Interviewer: The target is a DUF3572 domain-containing protein from Hyphomicrobiales.

Target sequence: MKSGNRGVGRSAGAGHSEPPPSETALRALAFLTRDDERLARFFALTGVDPGDVRLLLGDHGFHLAVLDHLASDEALLLAFATAESLPPEAVGRARRALGGGED

Starting minibinder: MSEEEREEMERRMRFLLFRIELKIGTKETVLNLIMREQPGLPKEEIEFAREHIERLKRIKKEFKEAVKRGDYERAERLVKEAIA

The two are predicted to dock like this:
């Protein structure tokens, strides 16, 4: 409750279990909404239609697309991990849990 | 305001509204996911998340009213509070 991460979800603190994979993806999307250029770049690189995105919020394939986007950009990944107080490796674990990439 | 400046302002207001709406939908989705998968979550955390979402919805309403009135400075400030 005292972390600087006051978004929609819980922050994962030291000694607590890591968030579920879909929650990690949605927290990453919320992080992208904080910055015009990051959000626009997400839509441009993934091909996700902004007009459809709200319909996709519960879709596991979309969650994977968000995590893949972070995984492909080390600077963005590190910024997200810092902002959410998560180890950068949490993104890779969430990707694998949702069926993304090979181990 | 020139026609080009007006069109750019309208495009910017639509994008800002979209960002607010996406943030609200995303936070609602996370809350629903947490409540479904972690039923032991403390009530205080749920209430805090609900209050945050309700505040964002109020900001959205005020944003739309400000845009309707042409009060773009207020609209920009409201988004800054919602998204920052």
């Amino acid at each position: 409750m005292k972390s600087g991460n006051r978004g929609v979800g819980r922050s994962a603190g030291a000694g607590h279990s890591e968030p579920p994979p879909s929650e990690t993806a949605l927290r990453a999307l919320a992080f992208l909404t904080r910055d015009d250029e990051r959000l626009a770049r997400f839509f441009a690189l993934t091909g996700v239609d902004p007009g459809d995105v709200r319909l996709l919020l519960g879709d596991h394939g979309f969650h994977l697309a968000v995590l893949d986007h972070l995984a492909s950009d080390e600077a963005l990944l590190l910024a997200f991990a810092t902002a959410e107080s998560l180890p950068p490796e949490a993104v890779g674990r969430a990707r694998r849990a949702l069926g993304g990439g090979e181990d | 305001m020139s026609e080009e400046e007006r069109e750019e302002m309208e495009r910017r207001m639509r994008f800002l509204l979209f960002r607010i709406e996406l943030k609200i939908g995303t936070k609602e989705t996370v809350l629903n996911l947490i409540m479904r998968e972690q039923p032991g979550l403390p009530k205080e955390e749920i209430e805090f998340a609900r209050e945050h979402i309700e505040r964002l919805k109020r900001i959205k309403k005020e944003f739309k009213e400000a845009v309707k009135r042409g009060d773009y400075e207020r609209a920009e400030r409201l988004v800054k509070e919602a998204i920052a």

Designer: Every structure and binding effect here is a computed prediction, presumably a reasonable guess, but not a measurement.

Interviewer: What happens with methionine in place of the binder's Ile83?

Designer: Ile83, on the third helix, rests against the target's Arg34. The design is predicted to bind much more tightly and becomes the parent, the basis for further replacements. Methionine keeps that contact, and binder Thr26 gains one with target Leu29. A longer, unbranched side chain may fit better along the arginine's hydrocarbon stem.

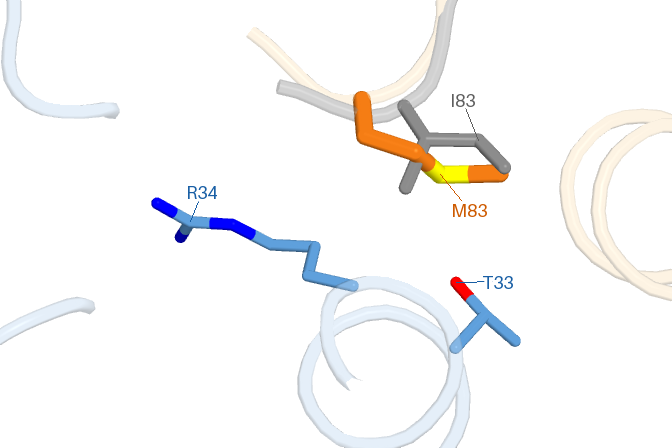
Methionine in place of Ile83 near target Thr33 and Arg34, with the old side chain gray, the new one orange and target residues blue. Each close-up shows one of several predicted models, with close polar atoms joined by dashes; the description keeps to bonds found in a majority of the models.

Interviewer: And isoleucine in place of Phe18, with tyrosine in place of Leu41?

Designer: Phe18, on the first helix, meets target Phe43, Pro50 and Val53; Leu41, in a loop, has no lasting target contact. Predicted binding is weaker, so the parent stays. Ile18 reaches only Pro50, and Tyr41 finds no partner. The lost ring coverage is the likelier cause.

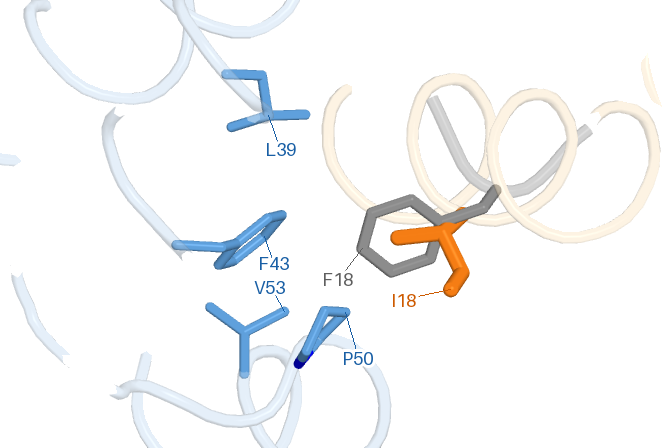
Isoleucine in place of Phe18, with target Leu39, Phe43, Pro50 and Val53.

Interviewer: What about glycine in place of Leu22?

Designer: This first-helix leucine nestles among target Leu29, Thr33, Leu39 and Val53. Predicted binding is far weaker. No reliable bound arrangement emerges, but removing the side chain presumably leaves a hydrophobic gap, and glycine may also loosen the helix.

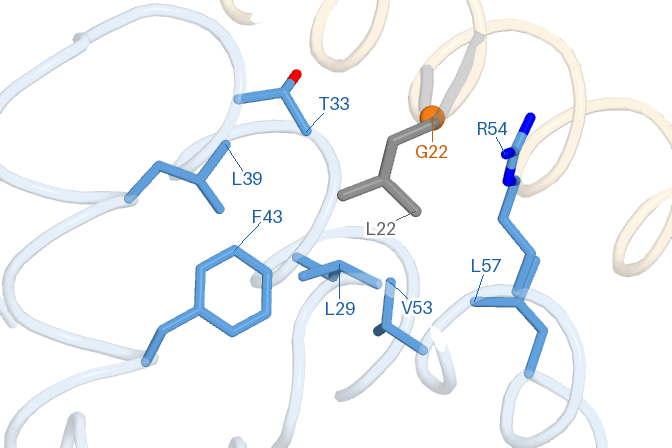
Glycine in place of Leu22, overlaid on the parent's pose near target Leu29, Thr33, Leu39 and Val53.

Interviewer: Suppose it is proline in place of Leu22, plus isoleucine in place of Val30?

Designer: Leu22 fills that same patch, while Val30, farther along the helix, touches target Leu26. This design is predicted to bind much more weakly, and its placement is uncertain. Proline lacks the backbone hydrogen a helix needs, making it the main suspect, though isoleucine's effect cannot be separated.

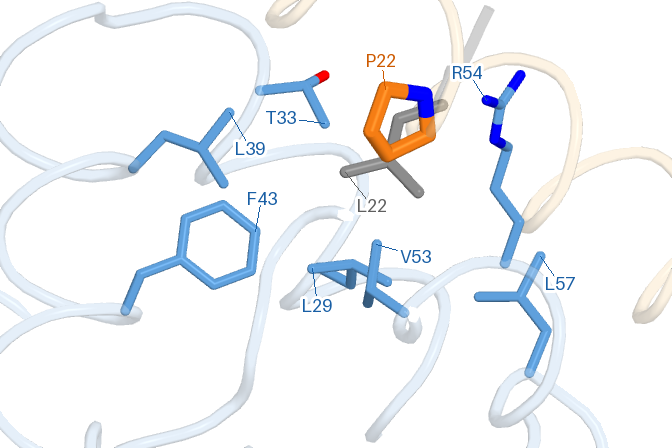
Proline in place of Leu22, overlaid on the parent's pose near target Leu29, Thr33, Leu39 and Val53.

Interviewer: How about tyrosine in place of Phe15 and histidine in place of Arg19?

Designer: Both first-helix residues lie against target Asp36. Arg19 also touches target Leu39 and hydrogen-bonds to the backbone of target Thr33 and Arg34. Predicted binding is much weaker, with no dependable structure to inspect. Histidine may be too short for those backbone bonds, although tyrosine could contribute.

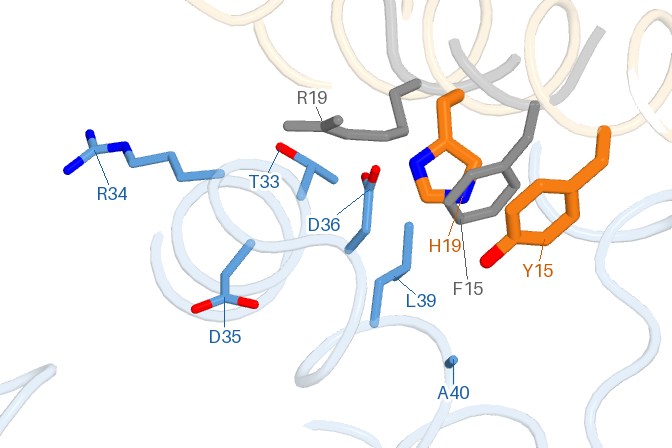
Histidine in place of Arg19 and tyrosine in place of Phe15, near target Thr33, Arg34, Asp36 and Leu39.

Interviewer: What do leucine in place of Phe18 and lysine in place of Arg19 do?

Designer: Phe18 covers target Phe43, Pro50 and Val53, and Arg19 holds the target's backbone. The design is predicted to bind more weakly. Leu18 keeps Phe43 and Pro50, while Lys19 forms a salt bridge with target Asp36 but makes no backbone bonds. Preserving hydrophobicity and charge seems insufficient when the shapes change.

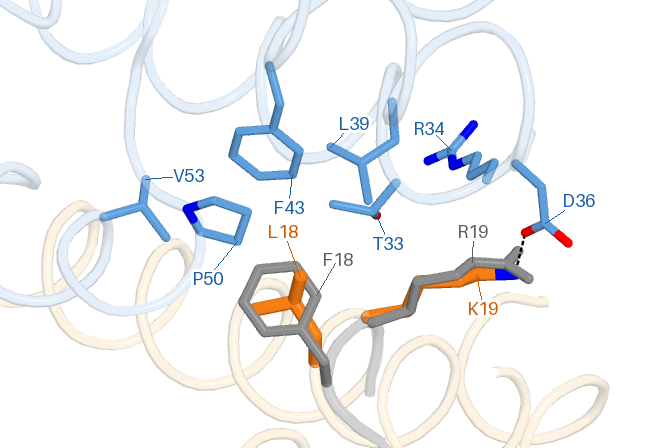
Lysine in place of Arg19 and leucine in place of Phe18, near target Thr33, Asp36, Phe43 and Pro50.

Interviewer: And tyrosine in place of Phe18, with aspartate in place of Glu21?

Designer: Beside Phe18's hydrophobic patch, Glu21 lies along target Arg54 and forms a salt bridge with it. Predicted binding is weaker. Tyr18 touches target Leu39, Phe43 and Pro50 and hydrogen-bonds to Pro50's backbone, but misses Val53. Asp21 keeps only the salt bridge. Lost packing at either position may outweigh the new bond.

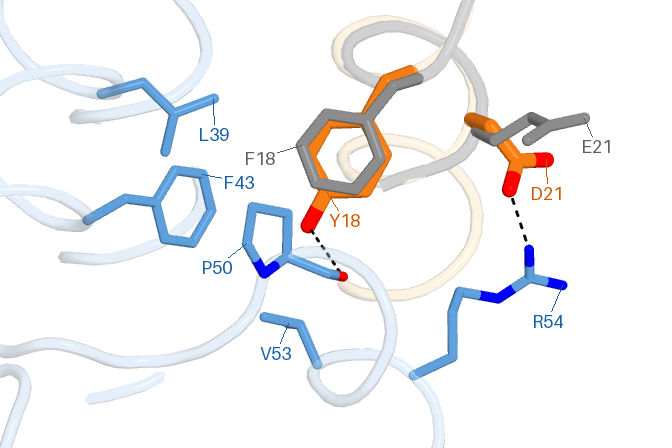
Tyrosine in place of Phe18 and aspartate in place of Glu21, near target Phe43, Pro50, Val53 and Arg54.

Interviewer: What follows from threonine in place of Leu33 and glutamate in place of Gln38?

Designer: Leu33, late in the first helix, contacts target Ser22 and Glu23. Gln38, in the following loop, grazes target Arg10, Pro20 and Glu23. The pair gives far weaker predicted binding. The threonine loses steady contact, and Glu38 puts a negative charge near Glu23, so lost packing and repulsion could both matter.

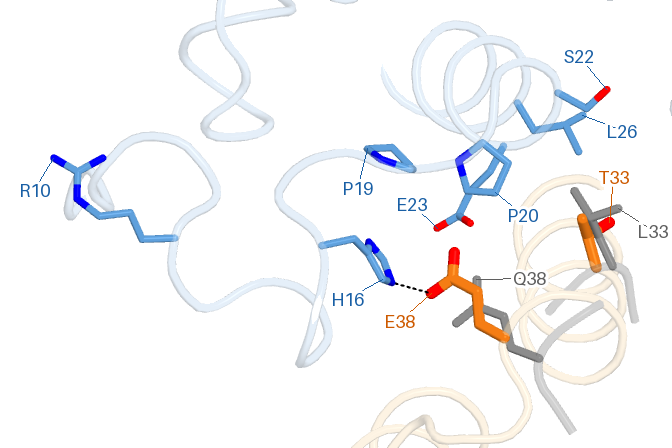
Glutamate in place of Gln38 and threonine in place of Leu33, near target Arg10, Pro20, Ser22 and Glu23.

Interviewer: How does histidine in place of Leu22 fare?

Designer: The leucine occupies the largely nonpolar patch around target Leu29, Leu39 and Val53. With histidine, the design is predicted to bind far more weakly. Its position on the target is unresolved, but bulk alone appears inadequate: a flat, polar ring probably suits this patch poorly.

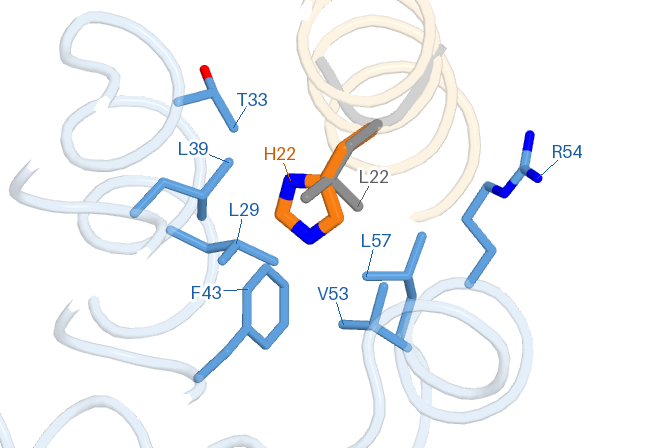
Histidine in place of Leu22, overlaid on the parent's pose near target Leu29, Thr33, Leu39 and Val53.

Interviewer: What about combining isoleucine in place of Phe18 with histidine in place of Arg19?

Designer: The original residues span the target's Phe43 patch and its backbone at Thr33 and Arg34. Predicted binding is much weaker, and no trustworthy contacts can be read. Both neighboring anchors may be disturbed, though their shares are unknown.

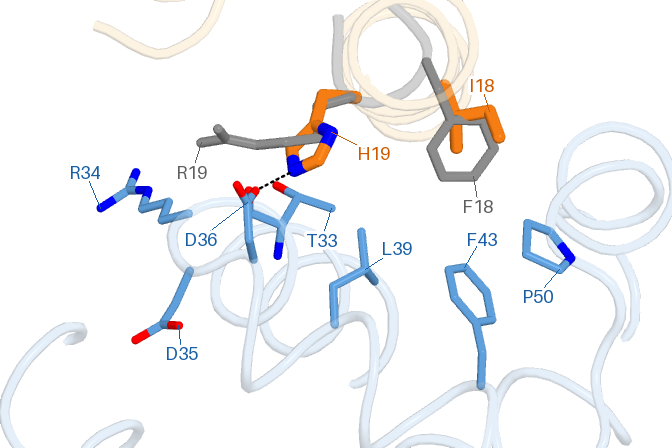
Histidine in place of Arg19 and isoleucine in place of Phe18, near target Thr33, Arg34, Asp36 and Phe43.

Interviewer: And arginine in place of Ile34, with arginine in place of His52?

Designer: Ile34, on the first helix, leans on target Glu23; His52, on the second, has no regular target partner. Predicted binding is stronger, and both replacements enter the parent. The binder's new Arg34 keeps the Glu23 packing and adds a salt bridge, while Met83's backbone gains a hydrogen bond to the target's Arg34. Arg52 makes no steady contact, so charge pairing with Glu23 is the likelier explanation, though it is not isolated here.

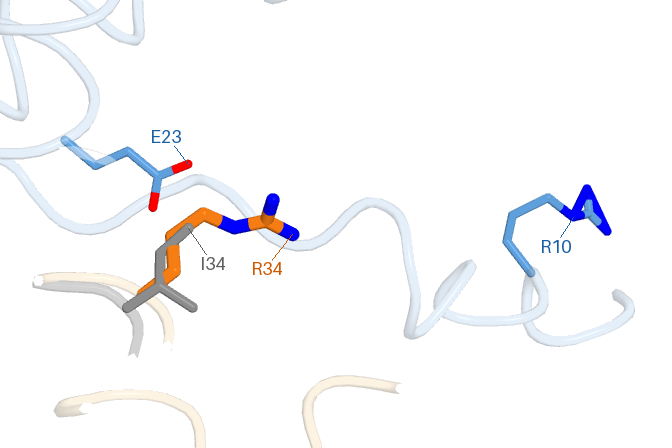
Arginine in place of Ile34, with target Arg10 and Glu23.

Interviewer: What does tyrosine in place of Gly25 do?

Designer: Gly25, in the first helix, just brushes target Leu57. Predicted binding is essentially unchanged, and the parent keeps glycine. Tyrosine lies against target Arg54 and hydrogen-bonds to it, but binder Glu21 loses its salt bridge there and Phe18 loses target Val53. The gains and losses may cancel.

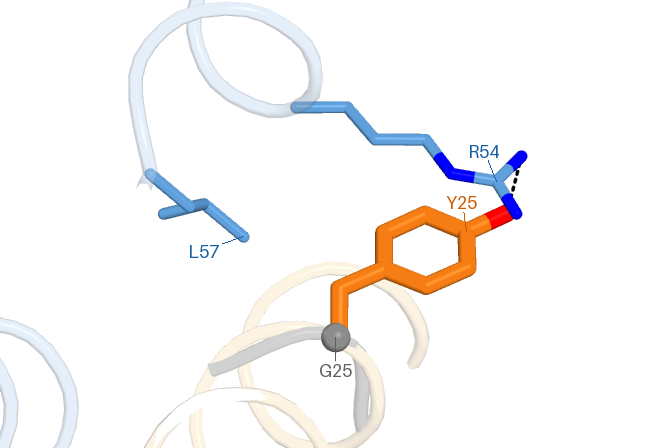
Tyrosine in place of Gly25, with target Arg54 and Leu57.

Interviewer: How about tyrosine in place of Phe15 alongside glycine in place of Leu22?

Designer: Phe15 touches target Asp36, and Leu22 fills the central hydrophobic patch. The design is predicted to bind much more weakly, without a convincing bound structure. Glycine alone has a similar effect in the earlier parent, so this says little about tyrosine.

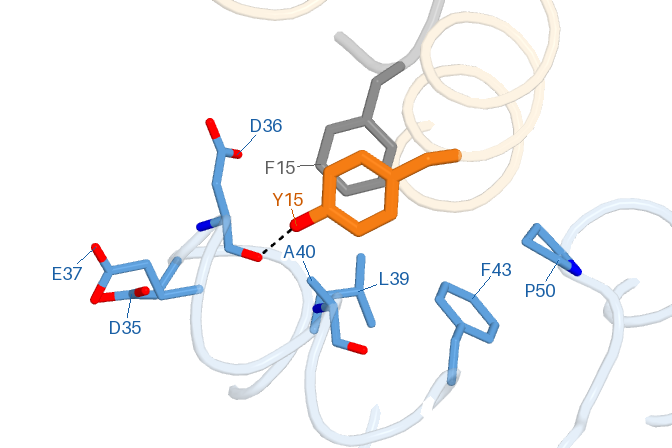
Tyrosine in place of Phe15, near target Asp36, Leu39, Ala40 and Phe43.

Interviewer: And tyrosine in place of both Arg12 and Val30?

Designer: On the first helix, Arg12 forms a salt bridge with target Asp36, and Val30 sits against target Glu23 and Leu26. Predicted binding is far weaker. The complex is too uncertain to show why; a lost charge pair and crowding at valine's site are both plausible.

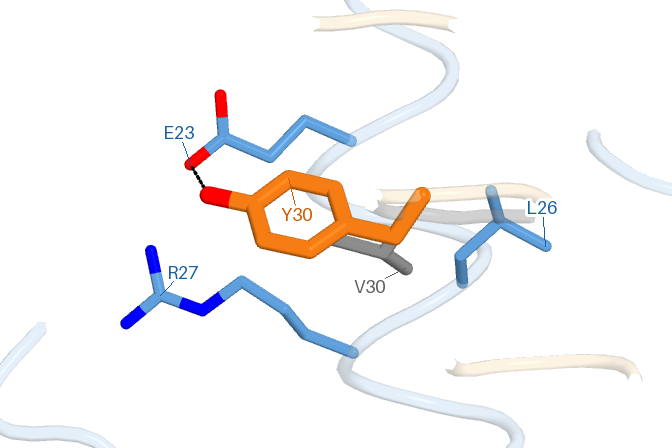
Tyrosine in place of Val30, with target Glu23, Leu26 and Arg27.

Interviewer: What happens with threonine in place of Phe18 and aspartate in place of Met83?

Designer: In this parent, Phe18 reaches target Leu39, Phe43, Pro50 and Val53, while Met83 has its packing and backbone bond with target Arg34. Binding is predicted to be weaker. Thr18 retains only Phe43, and Asp83 merely skims target Thr33 and Arg34, forming no salt bridge despite its charge. Binder Phe15 and Lys23 pick up contacts, apparently without offsetting what the shorter side chains lose.

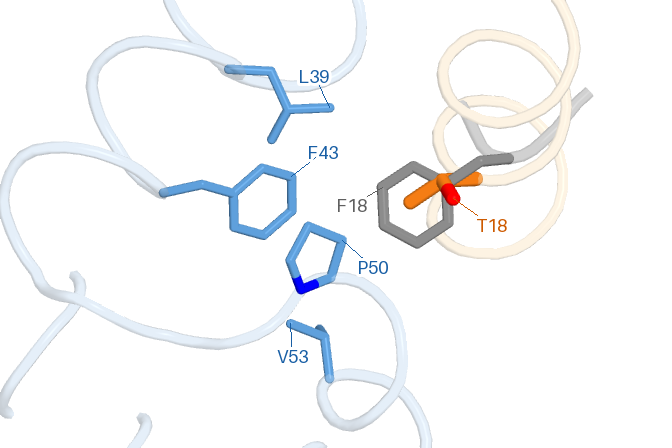
Threonine in place of Phe18, with target Leu39, Phe43, Pro50 and Val53.

Interviewer: What about histidine in place of the binder's Arg34?

Designer: That arginine lies against target Glu23 and pairs with its charge. The design is predicted to bind more weakly. Histidine still touches Glu23, but a hydrogen bond replaces the salt bridge. As a lone replacement, it supports the idea that a long, positive side chain matters here.

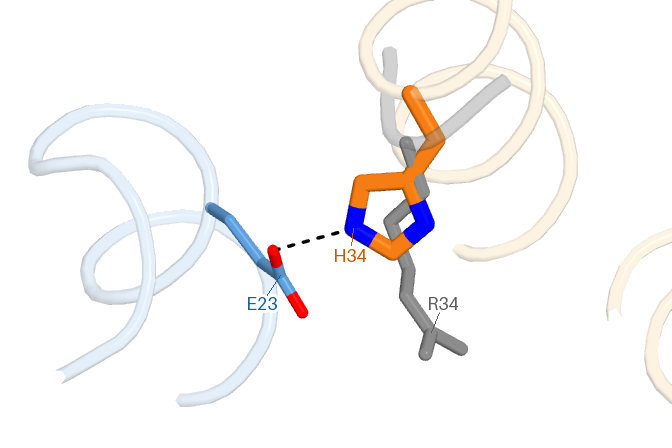
Histidine in place of binder Arg34, with target Glu23.

Interviewer: And tyrosine in place of Phe15, with methionine in place of the binder's Arg34?

Designer: Phe15 rests on target Asp36, and the arginine pairs with target Glu23. Predicted binding is weaker. Met34 hardly reaches Glu23. Tyr15 adds a hydrogen bond to Asp36, but binder Arg12 loses its salt bridge there. The missing charge pairs probably cost more than that bond returns.

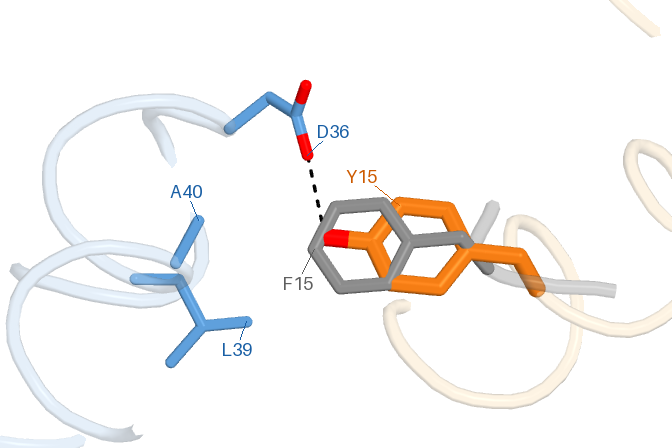
Tyrosine in place of Phe15, with target Asp36, Leu39 and Ala40.

Interviewer: How do methionine in place of Phe18 and serine in place of Met83 fare?

Designer: Phe18 spans target Leu39, Phe43, Pro50 and Val53, and Met83 engages target Arg34. This design is predicted to bind far more weakly. Met18 keeps only Leu39 and Phe43, while Ser83 scarcely meets the arginine. Thinner packing at both sites is a reasonable explanation.

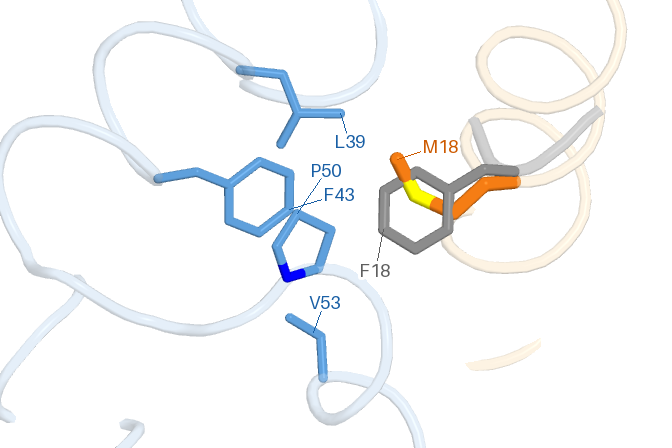
Methionine in place of Phe18, with target Leu39, Phe43, Pro50 and Val53.

Interviewer: What about leucine in place of both Lys23 and Lys27?

Designer: Both are on the first helix, where Lys23 lightly touches target Thr33 and Lys27 has no stable contact. Predicted binding is stronger, and this becomes the parent. Leu23 settles against target Ala30, which Leu27 grazes. Nonpolar side chains probably suit that alanine better, though neither replacement is tested alone. The gain comes despite binder Arg52 now lying near the like-charged target Arg34.

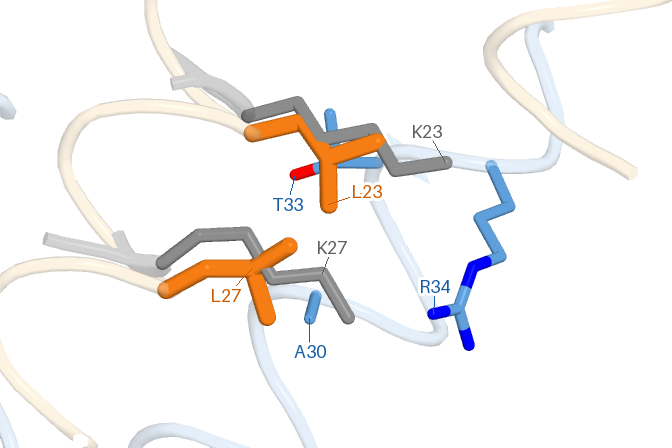
Leucine in place of Lys23 and Lys27, with target Ala30, Thr33 and Arg34.

Interviewer: Which design comes out best overall?

Designer: That one, which carries Leu23, Leu27, Arg34, Arg52 and Met83. It is predicted to bind much more tightly than the starting minibinder, with a confidently modelled interface.

Final sequence: MSEEEREEMERRMRFLLFRIELLIGTLETVLNLRMREQPGLPKEEIEFARERIERLKRIKKEFKEAVKRGDYERAERLVKEAMA

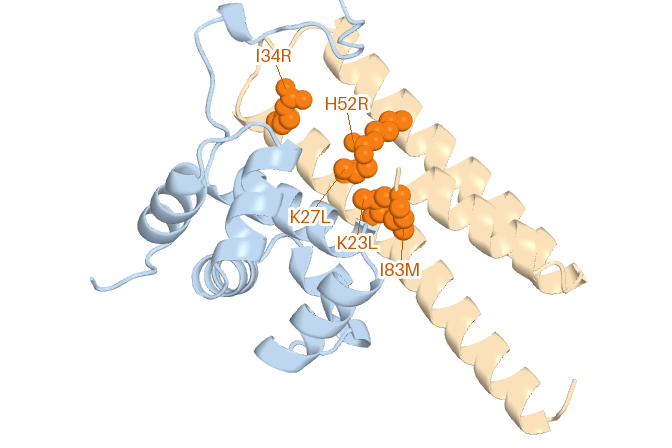
The whole final complex, with the target pale blue, the binder pale orange and side chains that differ from the start as orange spheres.

Interviewer: So what does this target want from a binder?

Designer: The predictions favor a helix with a hydrophobic center. Binder Leu22 fits among target Thr33, Leu39 and Val53, and Phe18 covers target Phe43, Pro50 and Val53. Every design replacing Phe18 has weaker predicted binding, although each carries another replacement too. Binder Thr26, Thr29, Val30 and Leu33 continue the packing toward target Leu26 and Ser22, and leucines at binder positions 23 and 27 are favored together near target Ala30.

Around that center, they favor arginines on the binder: Arg12 for target Asp36, Arg19 for the backbone of target Thr33 and Arg34, and binder Arg34 for target Glu23. Binder Glu21 complements target Arg54, and Met83 supplies a long, flexible side chain against target Arg34.

They disfavor glycine, proline or histidine at binder position 22, and histidine at 34. Paired replacements also argue against shorter side chains at 19 and 33, small polar ones at 83, tyrosines at 12 and 30, and negative charge beside target Glu23. An added hydrogen bond is not expected to strengthen binding when it comes at the cost of existing packing or a salt bridge.